Side-chain swaps in a minibinder against a pyridoxamine 5'-phosphate oxidase family protein

The surface covered by the binder ran across several strands of its target, a pyridoxamine 5'-phosphate oxidase family protein, and onto neighbouring loops and helices. The strands offered hydroxyl groups and nonpolar side chains, while the loops were rich in arginine. All the complexes described here were computer models, and the outcomes were predictions drawn from them, not measurements.

Target sequence: MKGLRDYFENKRGTGVMSTADKDGKVNASIYSRPHFMEDGSVAFIMSDRLTHHNLLSNPHAAYLFMEEGLGYKGKRLYLTKIREEKNKDLIQSLSRRGYRNEKTGARFLVVFQVDKVMPLIGAGDETEG

Starting minibinder, 63 residues: GELTFFEFNNMKLTPEQIAKFDKMSDDELIAAAKEAKAKGDYETYYAILKYDLLNSIALGLFD

The predicted pose of the binder on its target:
């Protein structure tokens, strides 16, 4: 867990969140790096889109992260949603810019347990770091 | 023009772009991104998307 926090705090790249509805119809969309909660869970700030909608009925997700640069370095996180928070002050404090914004639409802090960590490419170790 | 995934992943924002976007509200960023896309100004469009991603703003432009 500590190594995973340090990894995402120090790596830039592009992440993809995969979710599915209750029938297993899948979705994938780009999402920023996770925030690490004090209890060891991870959180993503989400707007009111299909990814968030799917997580209302199916708590499972995969997050694929590709680092900037060459060589296809990165990680895959396997996640289960454990809670969701709408606290605007908490969400703003976790955003990586300090500007408090007028409401543009609902935002949610979706919190997950990390079930498994795998490298971007390969059959799977938990954590590189 | 439009970027591939690889090009977007490796795109860098200039200090000037960052300073500009830092002064804009979330609503202004969304409006600017939509206008840029509609005009075919993909440089501005992808810069705002990258800014959103790097700062965990969750503007709703990707999903």
């Amino acid at each position: 867990m500590k190594g995973l926090r340090d990894y995402f705090e120090n790596k830039r790249g592009t992440g993809v969140m995969s979710t599915a509805d209750k029938d297993g119809k899948v979705n994938a969309s780009i999402y920023s790096r996770p925030h690490f909660m004090e209890d060891g869970s991870v959180a993503f700030i989400m707007s009111d889109r299909l990814t968030h909608h799917n997580l209302l009925s199916n708590p499972h997700a995969a997050y694929l992260f590709m680092e900037e640069g060459l060589g296809y370095k990165g990680k895959r996180l396997y996640l289960t949603k454990i809670r969701e928070e709408k606290n605007k002050d908490l969400i703003q404090s976790l955003s990586r810019r300090g500007y408090r914004n007028e409401k543009t639409g609902a935002r949610f802090l979706v919190v997950f347990q990390v079930d498994k960590v795998m490298p971007l490419i390969g059959a799977g170790d938990e954590t590189e770091g | 023009g439009e970027l591939t995934f690889f090009e977007f992943n490796n795109m860098k924002l200039t200090p000037e772009q960052i300073a500009k976007f830092d002064k804009m509200s979330d609503d202004e960023l969304i409006a600017a991104a939509k206008e840029a896309k509609a005009k075919g100004d993909y440089e501005t469009y992808y810069a705002i998307l990258k800014y959103d991603l790097l700062n965990s703003i969750a503007l709703g432009l990707f999903d």

The binder's first helix lay against target Thr14 and Met66. Its fourth helix reached target Ser32, Arg96 and Arg97, and its C-terminal loop ended beside target Tyr31, Arg49 and Thr51. Each variant carried one swap in the parent sequence, meaning the best design up to that point, and replaced that parent only if it ranked higher.

1. The N9K variant ranked lower than the starting design. Binder Asn9, in the first helix, had hydrogen-bonded to target Thr14 and to the backbone of target Thr14 and Glu67. With lysine, the binder could not be placed reliably. An amide both donates and accepts hydrogen bonds, a role the longer, donor-only lysine probably could not fill.

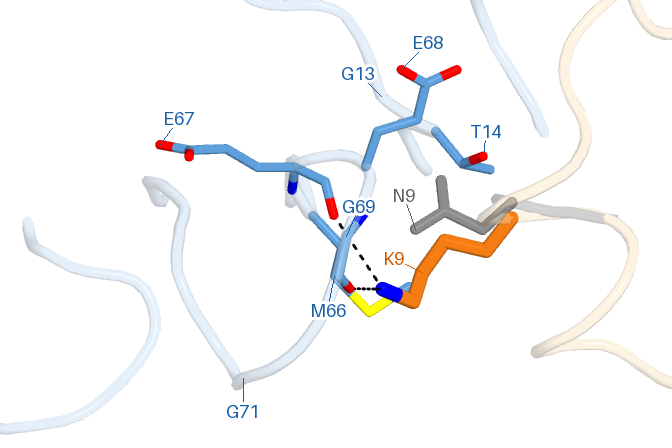
The N9K swap near target Thr14 and Glu67, with the old side chain gray, the new one orange and target residues blue. Only one of the repeated predictions is pictured each time, with dashes for its possible hydrogen bonds; the text goes by what most predictions agree on, which may be fewer bonds.

2. With G60L, the modelled interaction got weaker. The backbone of Gly60, in the binder's terminal loop, had hydrogen-bonded to target Arg49. Leucine instead rested against target Ser47, and binder Asp26 lost its salt bridge to target Arg107. Glycine permits backbone shapes that other residues disfavor, and this loop may have needed one.

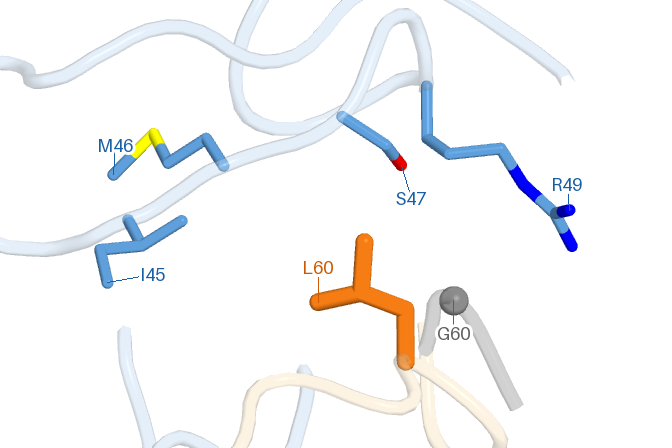
The G60L swap beside target Ser47 and Arg49.

3. D27S left the ranking about level and was not kept. Asp27, in the binder's third helix, had packed against and hydrogen-bonded to target Thr104, which serine only grazed. That contact apparently contributed little.

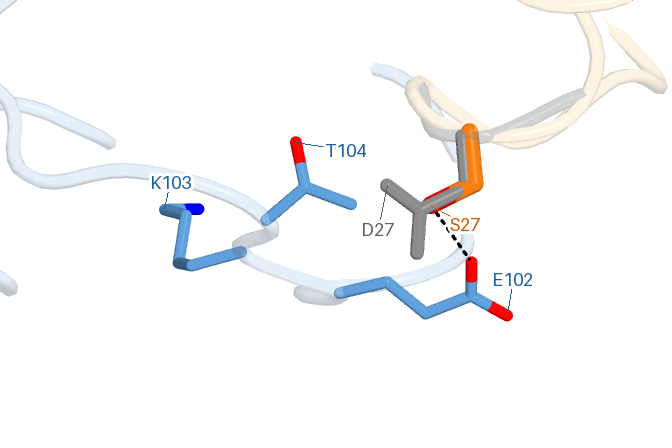
The D27S swap with target Glu102, Lys103 and Thr104.

4. G60K came out far behind in the prediction. Whereas glycine had bonded through its backbone to target Arg49, the lysine variant gave no dependable arrangement to inspect. Lost backbone freedom may again have mattered, perhaps compounded by a positive charge near that arginine.

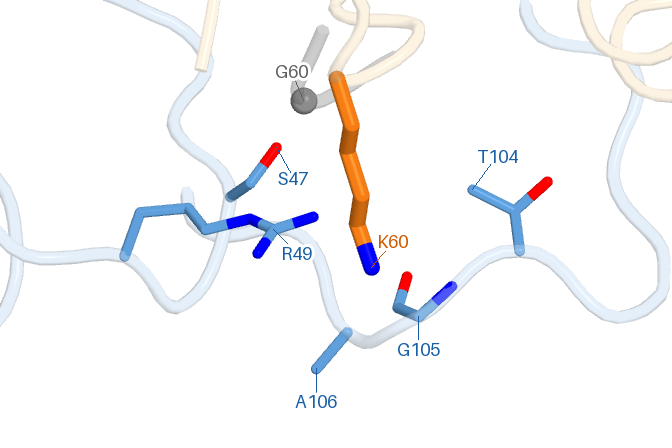
The G60K swap near target Ser47, Arg49 and Thr104.

5. The I57G variant ranked about the same as the parent sequence, which was retained. Ile57, in the binder's terminal loop, had lain against target Arg97 and made a backbone hydrogen bond to target Arg107. Glycine merely brushed target Ser32 and Ile45, but binder Ser56 gained a backbone bond to target Ser32. The large nonpolar side chain seemed dispensable.

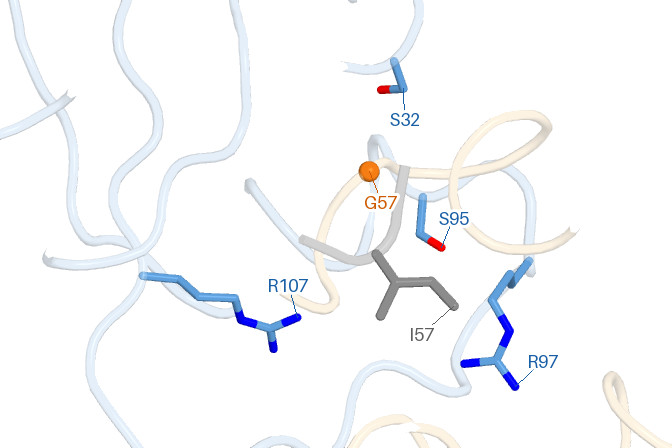
The I57G swap among target Ser32, Arg97 and Arg107.

6. N55L ranked far worse. Asn55, in the binder's fourth helix, had leaned on target Arg96 and bonded through its backbone to target Ser95 and Arg96. The leucine variant had no trustworthy pose. Since leucine offers the same backbone groups, the old contacts did not explain so large a drop.

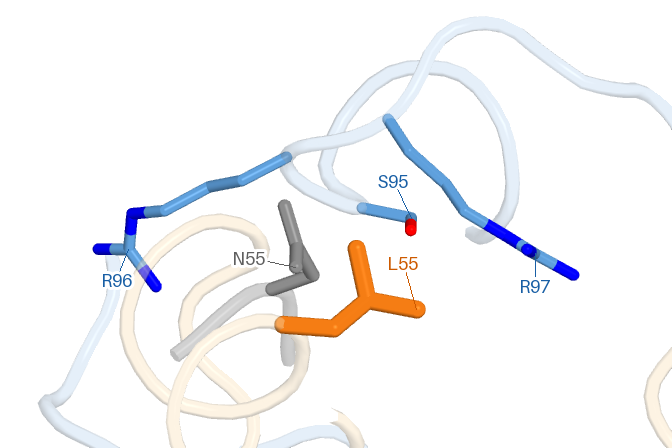
The N55L variant laid onto the parent's pose, near target Ser95, Arg96 and Arg97.

7. F5V weakened the modelled interaction. The ring of binder Phe5, in the first helix, had covered target Thr14 and Met66, whereas valine scarcely reached the methionine. Binder Lys50 also lost its salt bridge to target Glu68. Valine was nonpolar but probably too short for this patch.

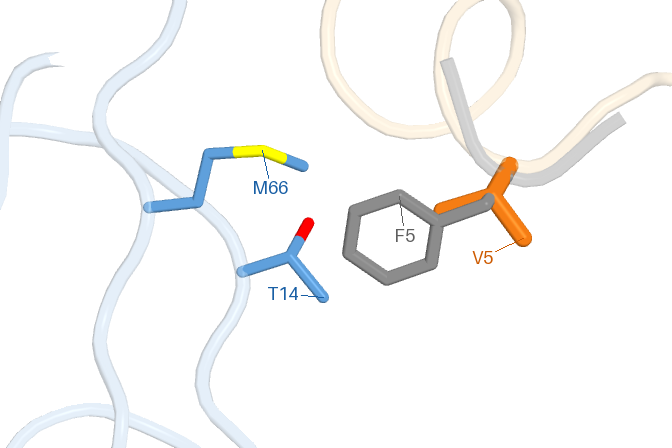
The F5V swap facing target Thr14 and Met66.

8. D63E came out ahead in the prediction and entered the parent sequence. Like aspartate, glutamate at the binder's last position packed against target Ser29, Tyr31 and Arg49 and hydrogen-bonded to target Tyr31 and Thr51, although its backbone bond to target Ser29 was absent. Elsewhere, binder Ile30 met target Lys103. The longer side chain may have seated the carboxylate more comfortably, but the contacts showed no clear cause.

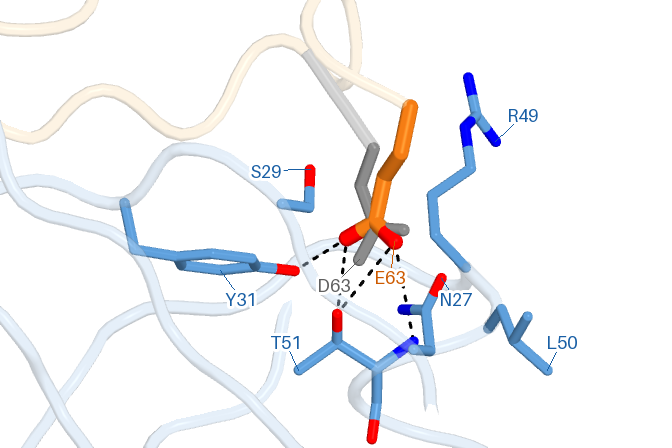
The D63E swap with target Ser29, Tyr31, Arg49 and Thr51.

9. E63P ranked lower than the new parent sequence. Proline made only a backbone hydrogen bond to target Ser29, giving up glutamate's packing and its bonds to target Tyr31 and Thr51. A side chain with no acceptor cannot engage those hydroxyl groups, which likely accounted for the decline.

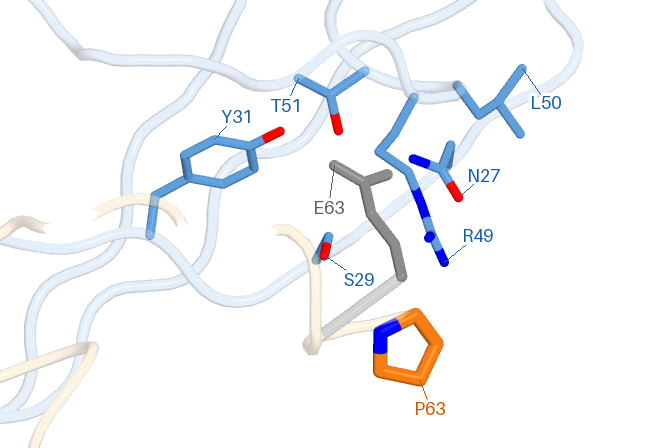
The E63P swap beside target Ser29, Tyr31 and Thr51.

10. With S56D, the modelled interaction got stronger, and the swap was carried forward with D63E. Ser56, at the end of the binder's fourth helix, had hydrogen-bonded to target Ser32 and Arg96. Aspartate formed a salt bridge with that arginine, a hydrogen bond to target His35 and a backbone bond to target Ser95, while nestling against target Ser32 and Ile45. A compact anion appeared well suited to a site flanked by arginine and histidine.

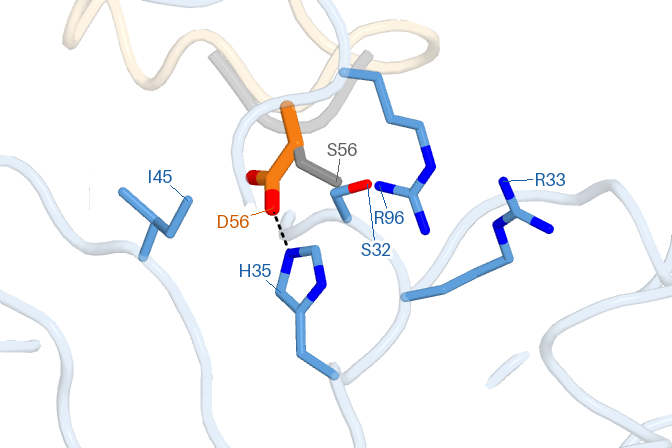
The S56D swap among target Ser32, His35, Ile45 and Arg96.

11. I57D came out behind in the prediction. Isoleucine had contacted target Arg97 and Arg107, whereas aspartate lay against target Tyr31 and Ser32 and hydrogen-bonded to the serine's backbone. Binder Leu53 lost touch with target Ile30 and Tyr31. The new bond may not have repaid the cost of partly burying a charge next to binder Asp56.

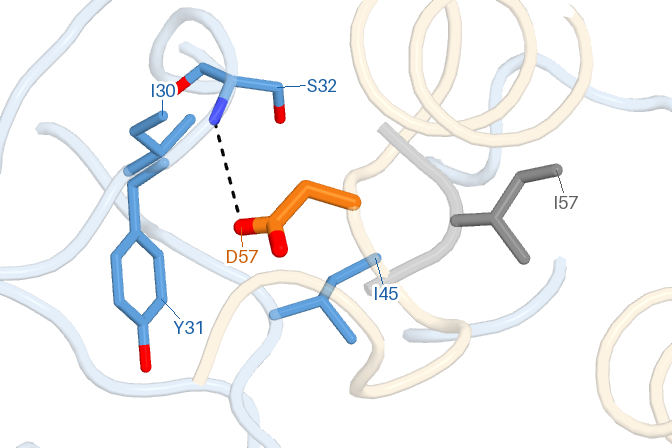
The I57D swap near target Tyr31 and Ser32, with the old binder laid onto the new pose.

12. The E63Q variant ranked far lower. Glutamine reproduced glutamate's packing and its hydrogen bonds to target Tyr31 and Thr51, so the contact pattern alone offered no explanation. The missing charge was the likely cause, since a carboxylate would be attracted to nearby target Arg49 and generally accepts stronger hydrogen bonds than an amide.

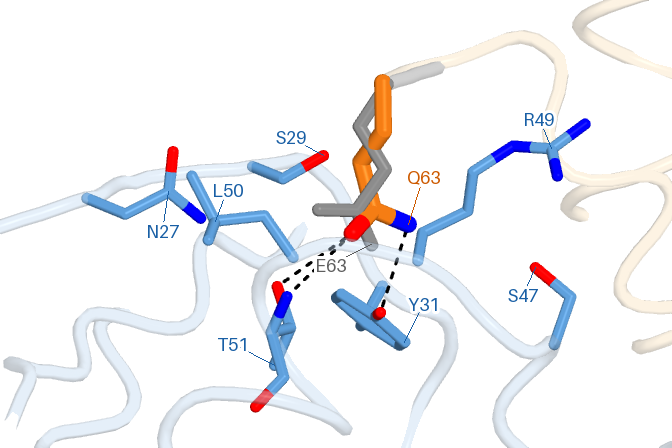
The E63Q swap with target Tyr31, Arg49 and Thr51.

13. N55Y made no appreciable difference to the ranking, so asparagine stayed. Tyrosine preserved the main-chain hydrogen bond with target Arg96 and the contact with target Arg97, and added packing against Arg96. An aromatic ring can lie along arginine side chains, which may explain why it was tolerated where leucine was not.

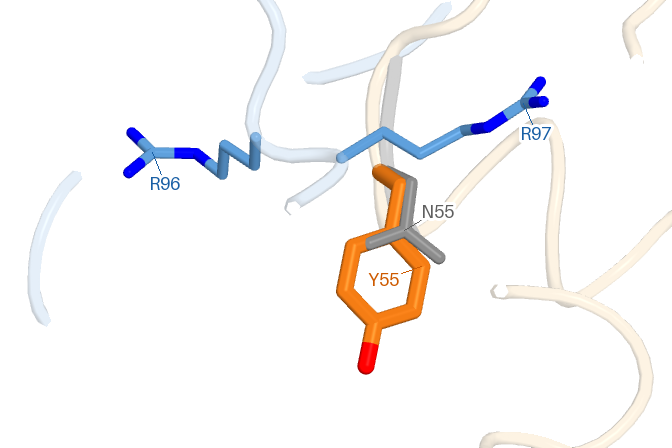
The N55Y swap beside target Arg96 and Arg97.

14. F5S made the modelled interaction much weaker. In this parent sequence, binder Phe5 touched target Thr14, Val16 and Met66. Serine held no lasting contact, and binder Asn9 and Leu53 both stopped packing against target Thr14. Together with the valine result, this suggested that the penalty grew as nonpolar bulk was removed.

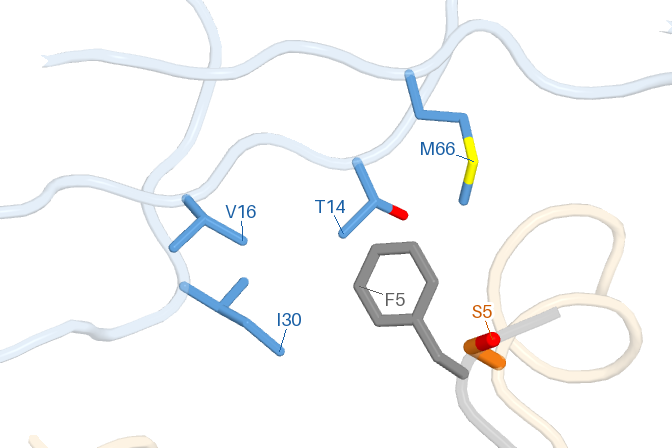
The F5S swap facing target Thr14, Val16 and Met66.

15. N55R fell far behind the parent sequence in the prediction. Asparagine had bonded backbone to backbone with target Arg96 and rested on target Arg97, while the variant could not be positioned with confidence. Repulsion from those arginines was plausible, although the leucine result showed that charge was not the only constraint here.

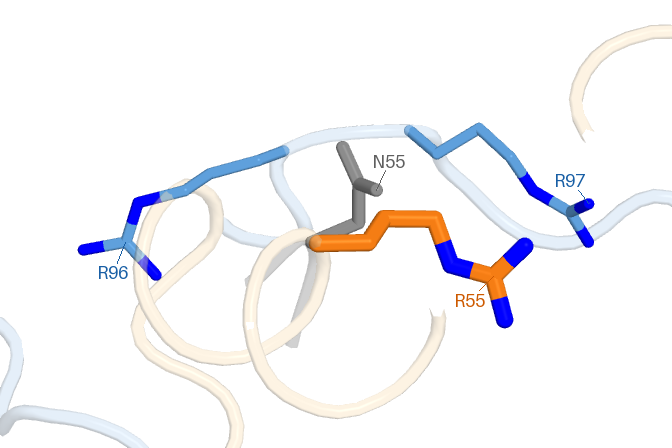
The N55R variant laid onto the parent's pose, beside target Arg96 and Arg97.

16. I57S ranked higher and joined the parent sequence. Serine exchanged isoleucine's contacts with target Arg97 and Arg107 for packing against target Tyr31 and Ser32 and a hydrogen bond to the latter's backbone. New hydrogen bonds also linked binder Tyr51 to target Arg97, and the backbones of binder Leu54 and Asn55 to target Arg33 and Arg96, respectively. Aspartate had made the same direct contacts, so serine's advantage probably lay in being small and uncharged.

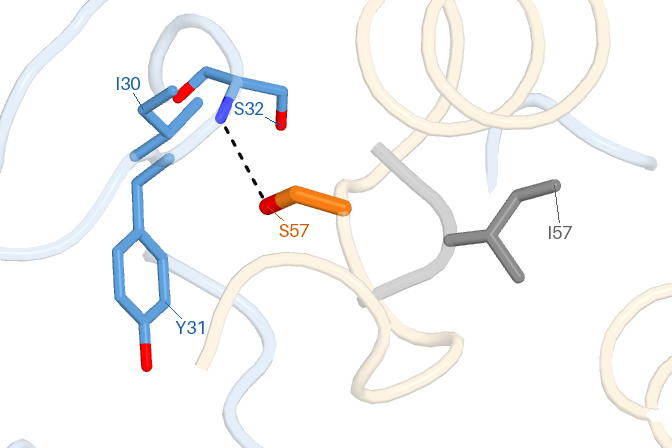
The I57S swap near target Ile30, Tyr31 and Ser32, with the old binder laid onto the new pose.

17. With D56E, the design ranked far worse. Glutamate kept the salt bridge to target Arg96 and the hydrogen bond to target His35. It lost aspartate's bonds to target Ser32, Ser95 and the Arg96 backbone, along with packing against target Ile45 and Ser95. With charge unchanged, the extra methylene group probably spoiled a close fit.

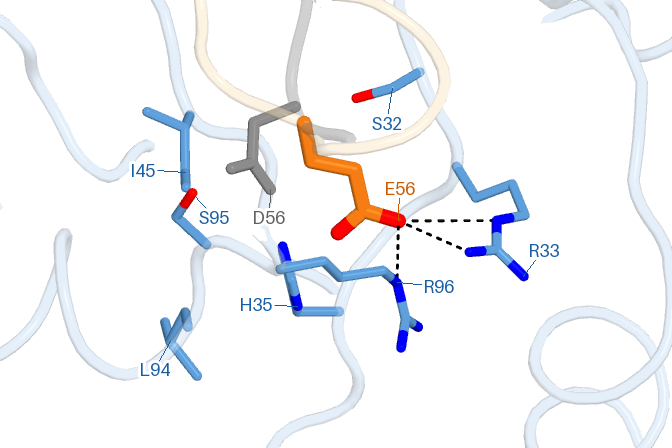
The D56E swap among target His35, Ile45, Ser95 and Arg96.

18. The modelled interaction got weaker with L29K. Leu29, in the binder's third helix, had only skimmed target Arg97, and lysine found no consistent partner. Binder Met24 and Tyr51 lost their hydrogen bonds to target Arg97, and binder Asp56 lost its salt bridge. Leucine may have acted indirectly, by supporting the binder's own fold.

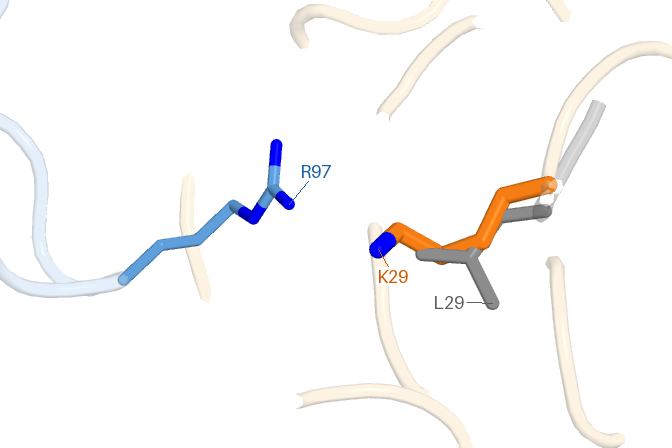
The L29K swap near target Arg97.

19. E63D ranked roughly level with the parent sequence, and glutamate was retained. Aspartate kept the hydrogen bonds to the side chains of target Tyr31 and Thr51 and bonded to target Ser29, but no longer to the backbone of target Leu50 and Thr51. Binder Asp56 also lost its salt bridge to target Arg96, with no evident net penalty. Glutamate's earlier advantage therefore seemed to depend on the surrounding sequence.

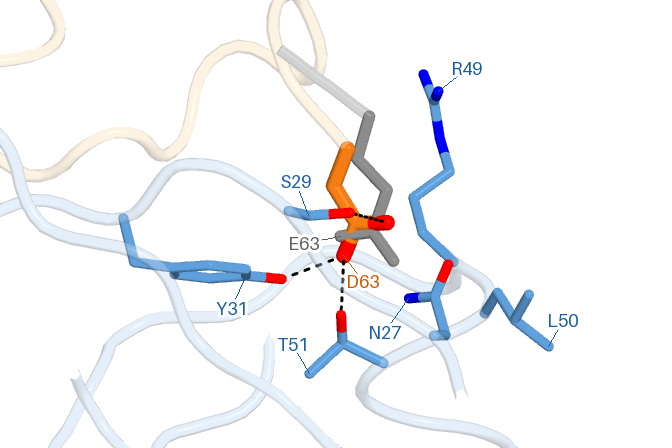
The E63D swap with target Ser29, Tyr31, Arg49 and Thr51.

The best design was variant 16, which combined S56D, I57S and D63E. It ranked far better than the starting design, and its interface was predicted with confidence.

Final sequence: GELTFFEFNNMKLTPEQIAKFDKMSDDELIAAAKEAKAKGDYETYYAILKYDLLNDSALGLFE

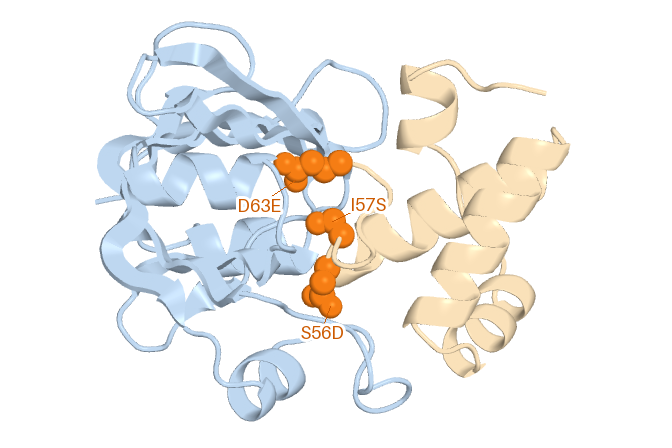
The whole final complex, with the target pale blue, the binder pale orange and the side chains that differ from the start as orange spheres.

On this target, the predictions favored acidic side chains at particular sites near arginines. At binder position 56, beside target His35 and Arg96, length mattered, and aspartate outranked both serine and glutamate. At binder position 63, beside target Tyr31, Arg49 and Thr51, charge seemed to matter more than length, with glutamate matching or exceeding aspartate. Binder position 57 did best with a small, neutral serine able to bond to the backbone of target Ser32.

Elsewhere on the binder, the predictions favored a large nonpolar ring at position 5 over target Thr14 and Met66, asparagine at 9, asparagine or tyrosine at 55, glycine at 60 and a supporting leucine at 29. They disfavored a smaller side chain at 5, leucine at 55 or 60, aspartate at 57, loss of the acidic side chain at 63, and positive charge at each position where it was introduced, namely 9, 29, 55 and 60.